# Tuning a minibinder against a Streptomyces DUF3558 protein

The target is a DUF3558 domain-containing protein from Streptomyces, or possibly one domain of it. The site consists of a short helix with its neighbouring loops and strands.

Target sequence: MQITSSAQPKQHWKVPVAALALFTLASGITACSTASNGETKEYKVPSSLCGTPVSGELLSPFLPPGGSVSSKTDGAAAAGIKRCEITVDEKPALTATTEWREKGERPSDVALDHQRMDMTDHESTGTYLFSGTGAVGRVDGCKNPAFKGDLFTVVETHVDSDDKAAMKKLITAYTEATRNTDNCGAR

The starting design is a helical minibinder of 87 residues: GIKEARKLIKRFFKQLEKRLGKKVKKTKKGRRIRKRFRKRKRRFERRLSRRLRSKGEDDFADLEEQLQNIEVLVFVDIDEELEKEDA

Modelled complex:
Amino acid sequence: MQITSSAQPKQHWKVPVAALALFTLASGITACSTASNGETKEYKVPSSLCGTPVSGELLSPFLPPGGSVSSKTDGAAAAGIKRCEITVDEKPALTATTEWREKGERPSDVALDHQRMDMTDHESTGTYLFSGTGAVGRVDGCKNPAFKGDLFTVVETHVDSDDKAAMKKLITAYTEATRNTDNCGAR
Amino acid sequence: GIKEARKLIKRFFKQLEKRLGKKVKKTKKGRRIRKRFRKRKRRFERRLSRRLRSKGEDDFADLEEQLQNIEVLVFVDIDEELEKEDA
Repeated sequence: MQITSSAQPKQHWKVPVAALALFTLASGITACSTASNGETKEYKVPSSLCGTPVSGELLSPFLPPGGSVSSKTDGAAAAGIKRCEITVDEKPALTATTEWREKGERPSDVALDHQRMDMTDHESTGTYLFSGTGAVGRVDGCKNPAFKGDLFTVVETHVDSDDKAAMKKLITAYTEATRNTDNCGAR
Repeated sequence: GIKEARKLIKRFFKQLEKRLGKKVKKTKKGRRIRKRFRKRKRRFERRLSRRLRSKGEDDFADLEEQLQNIEVLVFVDIDEELEKEDA
């Protein structure tokens, strides 16, 4: 007769019990409302990846709490590769890449070159391939006379994540925004 | 060591080729899929060989996890090819 309506459970009276349940509910409400307050980002979340505008709301799920954020951009521009890495407290958090590939390559081909993403629980739409830890998108409609194939976007996390929905939103927005860059060229 | 990593990679691709052969029929589409697979295999083997030459044994601690991920990605490509209509 667990009074499922009250709260004296056997799970080690971890619920002991009606008054503690009320206390637990208050704690639960506080925990829900303090996801950003209990351990917060003491830095301003960036609103760009590799110089490409991306809402900070889309980046935030993949950036850990901490005191400082920075980013560095590098790559082999002559080879059609631009890479940036966002660090929090001097530790890598998120890497974004744009890269030109040969005709006929797919997001899965590109993902093979980016071994930090765990694709065990992947989803694919053809244009996008993503998991909780990474994603690849194809930037349709790009024509840059320096390159003959297709442009791809890549996002990789350095933090644990299983949030495919957040990753899908991020790669979609980053890919759409990348379409408007000089790297993409003609639309 | 390096020799053991190379054996693991060779065995992995041999087993992957067996799975490919069971899944992919000997048709025009099947030949296209096998051609794509061989291109991807060569690219991946070159990358792993460069890492083996430039890194010590400790850099291969996650090799089995990386190979599992490669298998996932290979079959993503195969499934996409199988869903295409033949020309």

Its second and third helices face the site. Every structure and every binding outcome described here is computed, not measured.

## 1. R36→H

What happens when histidine replaces R36 in the binder's second helix? The variant ranks far lower than the starting design and is dropped.

The arginine forms a salt bridge with target D109 and a hydrogen bond to the G104 backbone, while lying near the positive R106. With histidine, which is shorter and mostly neutral, the binder cannot be placed reliably. That leaves the cause open and does not prove the salt bridge essential.

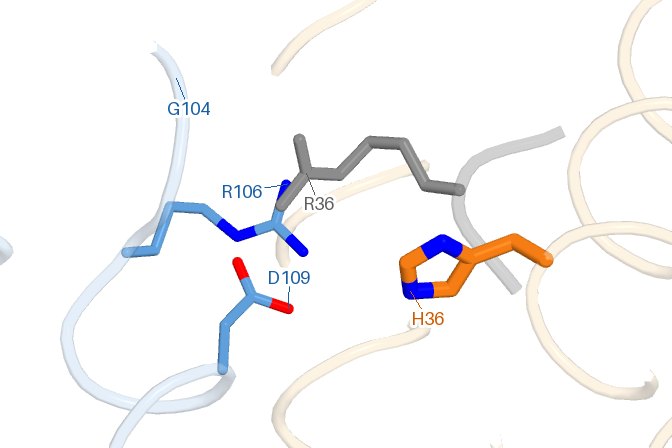
R36→H near target G104, R106 and D109, with the old side chain gray, the new one orange and target residues blue. Each close-up shows one of several predicted models, with close polar atoms joined by dashes; a bond that most other predictions lack is treated as absent in the text.

## 2. R40→E and L73→D

How does the binder fare with acids at position 40 in the second helix and 73 in the third? It is expected to be a far weaker binder, so neither mutation stays.

Binder R40 pairs with target D109, hydrogen-bonds to S108 and touches L112. Binder L73 rests against target S108, A111, L112 and M119. The variant has no dependable bound arrangement. Repulsion from D109 and burial of a charge on a greasy surface are both plausible causes, but their effects cannot be separated.

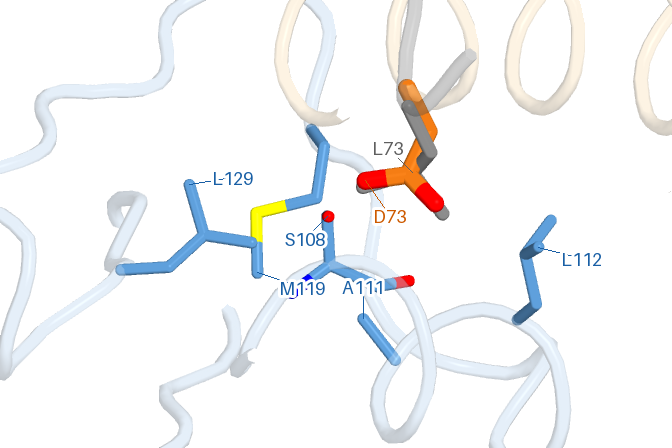
L73→D, laid onto the earlier design's pose, with target S108, A111, L112, M119 and L129.

## 3. K84→Y

What does tyrosine do in place of K84, in the loop at the binder's end? It is expected to hurt, and the starting design stands.

The lysine sits near target R106, a like charge, whereas tyrosine finds no lasting partner. Elsewhere, binder K39 loses its salt bridge to target E102, and binder R40 loses some contact with S108. Those indirect losses may outweigh any relief from repulsion.

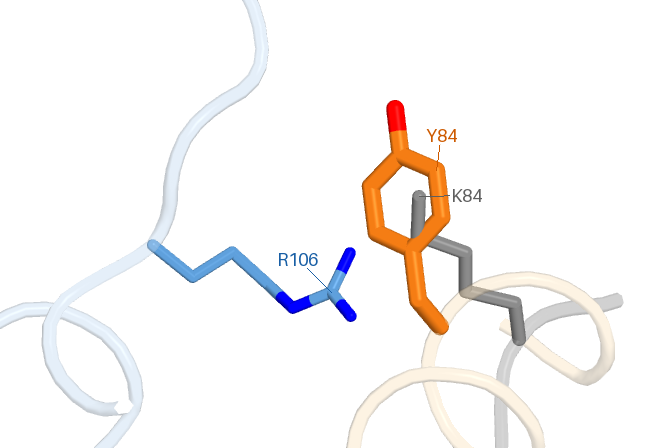
K84→Y with target R106.

## 4. I70→F

Does it matter if I70, in the binder's third helix, becomes aromatic? This variant ranks higher and becomes the best design so far.

Both side chains lie against target L112, and the broader ring may cover that leucine better. The gain comes even though binder K39 loses its salt bridge to target E102 and binder R40 fits less closely against S108 and D109.

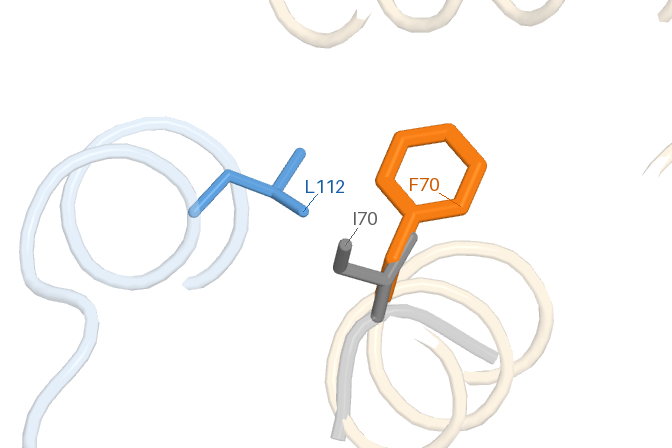
I70→F beside target L112, with the old binder laid onto the new pose.

## 5. N69→D and E80→D

With F70 in place, what follows from aspartates at binder positions 69 and 80 in the third helix? The pair is expected to hurt greatly and is discarded.

Binder N69 hydrogen-bonds to the backbone of target M117 and M119, while binder E80 forms a salt bridge with R106. No convincing complex emerges for the variant. Aspartate lacks asparagine's hydrogen-bond donor and has less reach than glutamate, so either mutation could be responsible.

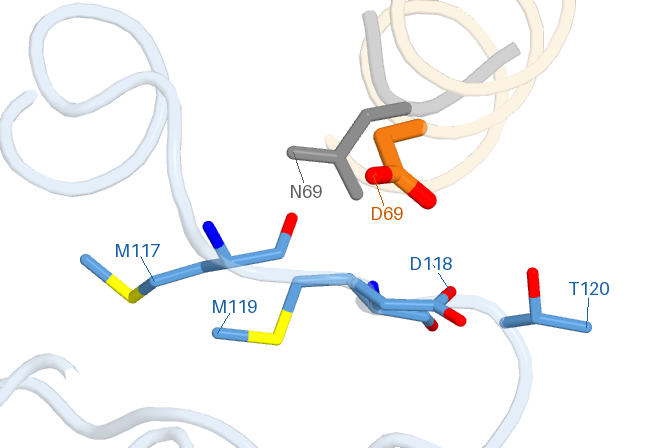
N69→D with target M117, D118, M119 and T120.

## 6. R51→E

What comes of reversing the charge at R51 in the binder's second helix? The result is expected to be a weaker binder, so arginine remains.

R51 donates a hydrogen bond to target Q115, but glutamate makes no persistent contact. Losing the long donor side chain probably accounts for the drop.

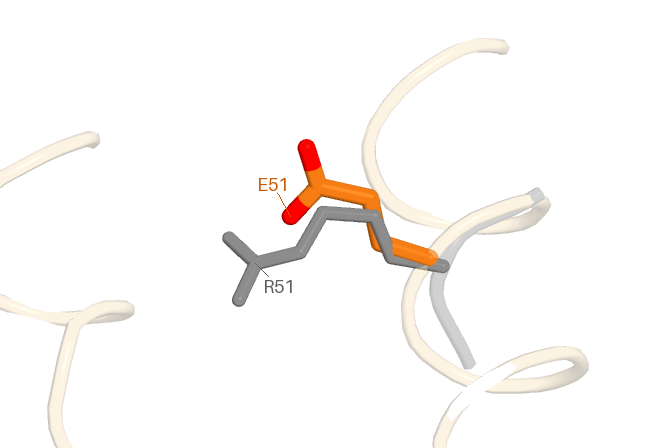
R51→E, with the old binder laid onto the new pose and no target residue near enough to draw.

## 7. R40→Y

How does tyrosine compare with arginine at binder position 40? It ranks lower and is not kept.

Tyrosine still touches target L112 and lies against D109, but a hydrogen bond replaces the salt bridge to that aspartate. A new hydrogen bond from binder E80 to target S108 does not make up the difference. D109 seems to prefer a positive partner here.

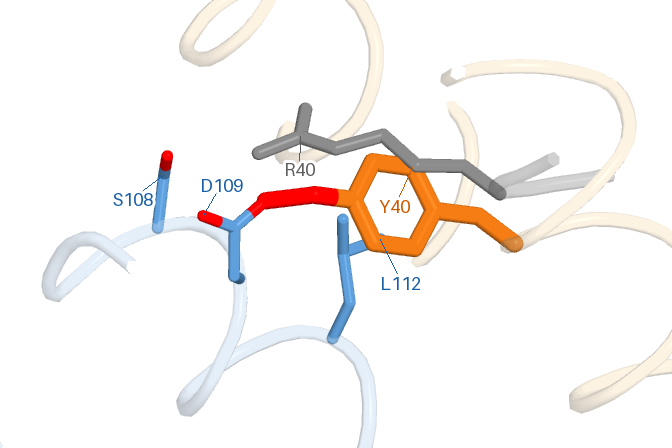
R40→Y with target S108, D109 and L112.

## 8. R47→K and F70→Y

What about conservative mutations in both of the binder's contacting helices? The ranking is about the same, and the best design so far keeps R47 and F70.

Lysine preserves the salt bridge to target D113, while its backbone hydrogen bond moves from L112 to D113. Tyrosine covers L112 as phenylalanine does. Binder R40 and R43 also gain contacts, with no net benefit. Retaining the charge and the ring may be why the pair is tolerated.

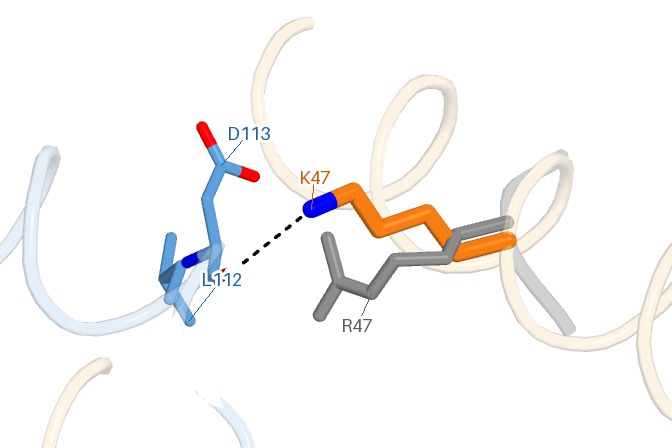
R47→K with target L112 and D113.

## 9. R36→Y and D77→N

What if binder R36 and D77, in the second and third helices, both become neutral? Predicted binding changes little, and the mutations are not carried forward.

Y36 hydrogen-bonds to target D109 in place of arginine's salt bridge. N77 gives up the salt bridge to target R106 but still touches it, and hydrogen-bonds to S108 and D109. The new bonds may offset the lost charge pairs. At least in this combination, position 36 does not need arginine.

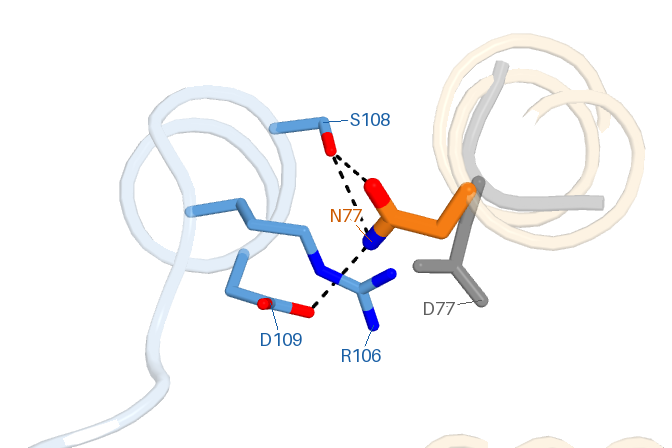
D77→N with target R106, S108 and D109.

## 10. F12→Y

Does adding a hydroxyl to F12, in the binder's first helix, make a difference? It is expected to hurt, so phenylalanine stays.

Neither residue contacts the target consistently. Binder D77 gains contacts with target R106 and S108, while binder E80 and E81 sit less snugly against R106. These shifts do not clearly explain the result, which might instead arise within the binder's own fold.

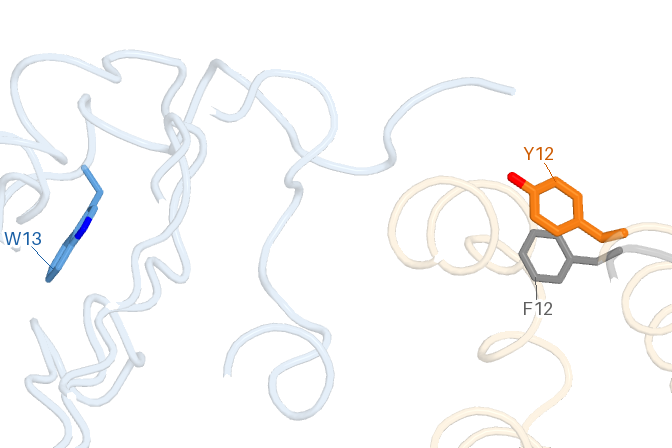
F12→Y with target W13.

## 11. F12→M and R40→Y

How does tyrosine at binder position 40 fare alongside methionine at 12? The variant ranks lower than the best design so far and is set aside.

M12 has no regular target partner, and Y40 again trades the D109 salt bridge for a hydrogen bond. New contacts appear, including a salt bridge from binder K39 to target D109. Since R40→Y also ranks lower alone, it is a likely contributor, while the effect of methionine is unknown.

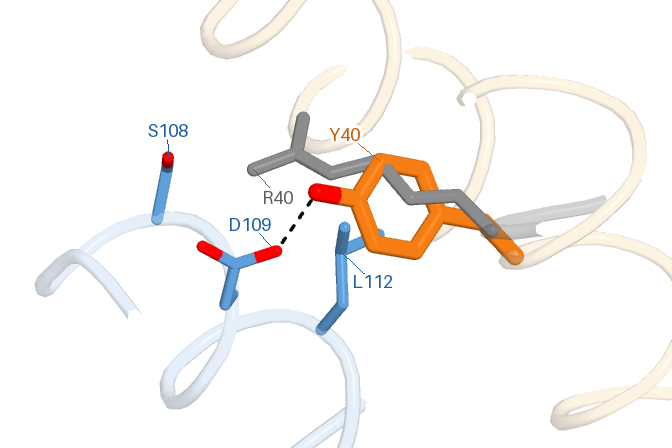
R40→Y in the double variant, with target S108, D109 and L112.

## 12. V76→E and K84→R

What do glutamate in the binder's third helix and arginine in its end loop bring? Together they are expected to make a stronger binder, and both join F70 in the best design so far.

V76 touches target S108 and H122, whereas E76 lies against H122 and hydrogen-bonds to it. R84 has no stable contact, and the old lysine's closeness to target R106 is gone. The binder also shifts: its F44 meets target L112 and its R43 pairs with E105, while its R36 loses the D109 salt bridge, R40 leaves L112 and V72 leaves M119. The bond to H122 is an appealing explanation, but neither mutation is tested alone.

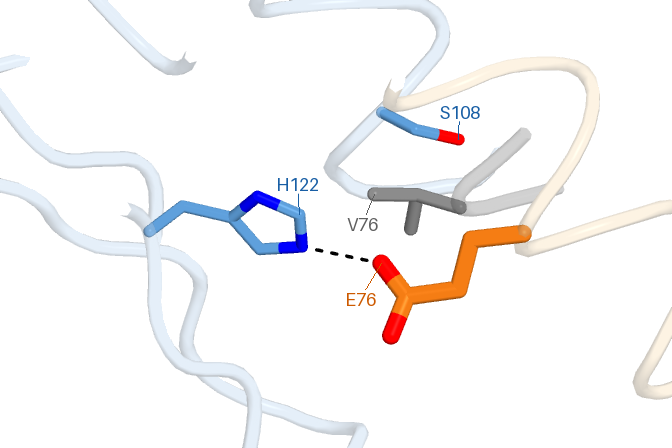
V76→E with target S108 and H122.

## 13. F70→E

What does glutamate do at binder position 70? This variant ranks far lower, and F70 is retained.

The ring that covers target L112 is gone, and the binder's placement becomes uncertain. Isoleucine, phenylalanine and tyrosine all sit against that leucine, which suggests that the position needs a sizeable nonpolar surface.

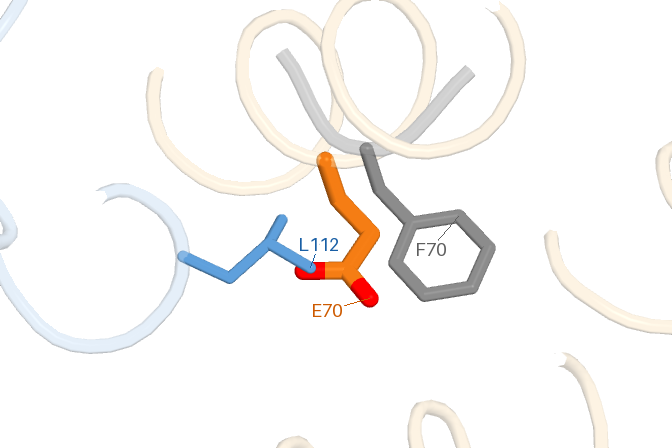
F70→E beside target L112.

## 14. R43→S and L73→G

What is the effect of shrinking binder R43 in the second helix and L73 in the third? A far weaker binder is expected, so both mutations are dropped.

R43 forms a salt bridge with target E105, near the positive R101. L73 nestles among target L112, M119, H122 and L129. The variant yields no trustworthy complex. Glycine would empty that hydrophobic contact and could loosen the helix, though the lost salt bridge may matter too.

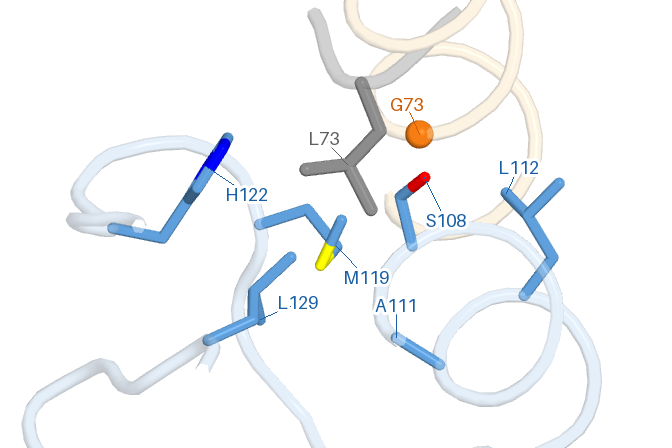
L73→G with target S108, A111, L112, M119, H122 and L129.

## 15. E65→R

What comes of reversing the charge at E65 in the binder's third helix? It is expected to help, and the mutation is kept.

Glutamate lies against target D118, another acid. Arginine still touches D118, also meets R116, and hydrogen-bonds to the backbone of Q115 and R116. The gain probably reflects relieved repulsion and a better hold on this loop.

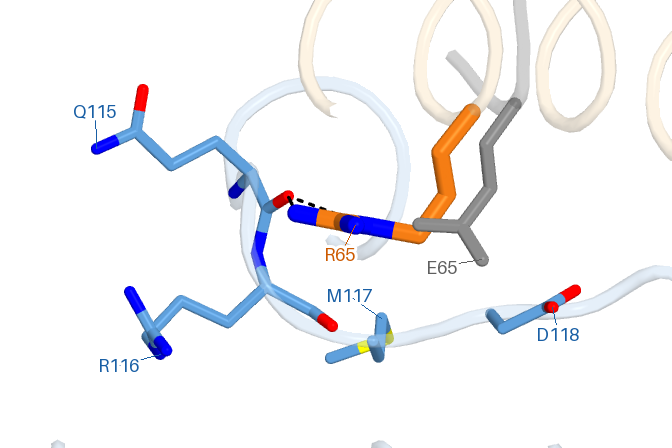
E65→R with target Q115, R116, M117 and D118.

## What this target wants from a binder

The best design overall carries E65→R, I70→F, V76→E and K84→R. It ranks far higher than the start, and its interface is predicted with confidence.

Final sequence: GIKEARKLIKRFFKQLEKRLGKKVKKTKKGRRIRKRFRKRKRRFERRLSRRLRSKGEDDFADLERQLQNFEVLVFEDIDEELEREDA

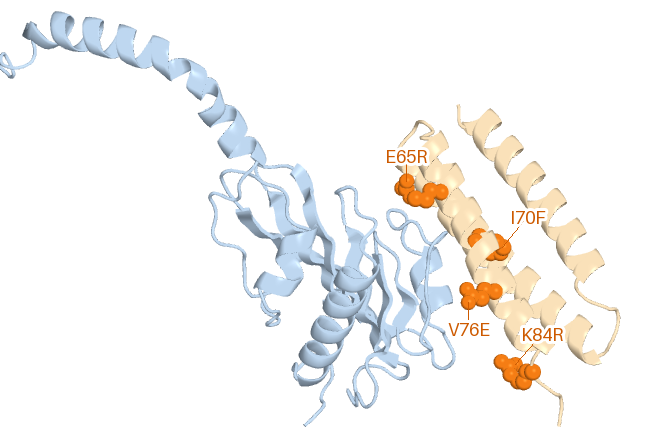
The final complex, with the target pale blue, the binder pale orange and side chains that differ from the start as orange spheres.

The predictions favor a hydrophobic centre over target L112 and M119, supplied by binder F44, L73 and an aromatic ring at 70. Beside it, they favor positive side chains at binder positions 40, 43 and 47, facing target D109, E105 and D113.

Along the target loop from Q115 to M119, the favored partners are hydrogen-bond donors: binder R51, R65 and N69. Binder E76 and D77 complete the modelled interface at target H122, R106 and S108, although their individual contributions are not isolated.

The predictions disfavor acids at binder positions 51, 65 and 70, tyrosine at 40 and histidine at 36. Paired mutations also argue, less directly, against aspartate or glycine at 73 and aspartate at 69. Tyrosine at 12 or 84 ranks lower too, so positions without a lasting target contact still deserve care.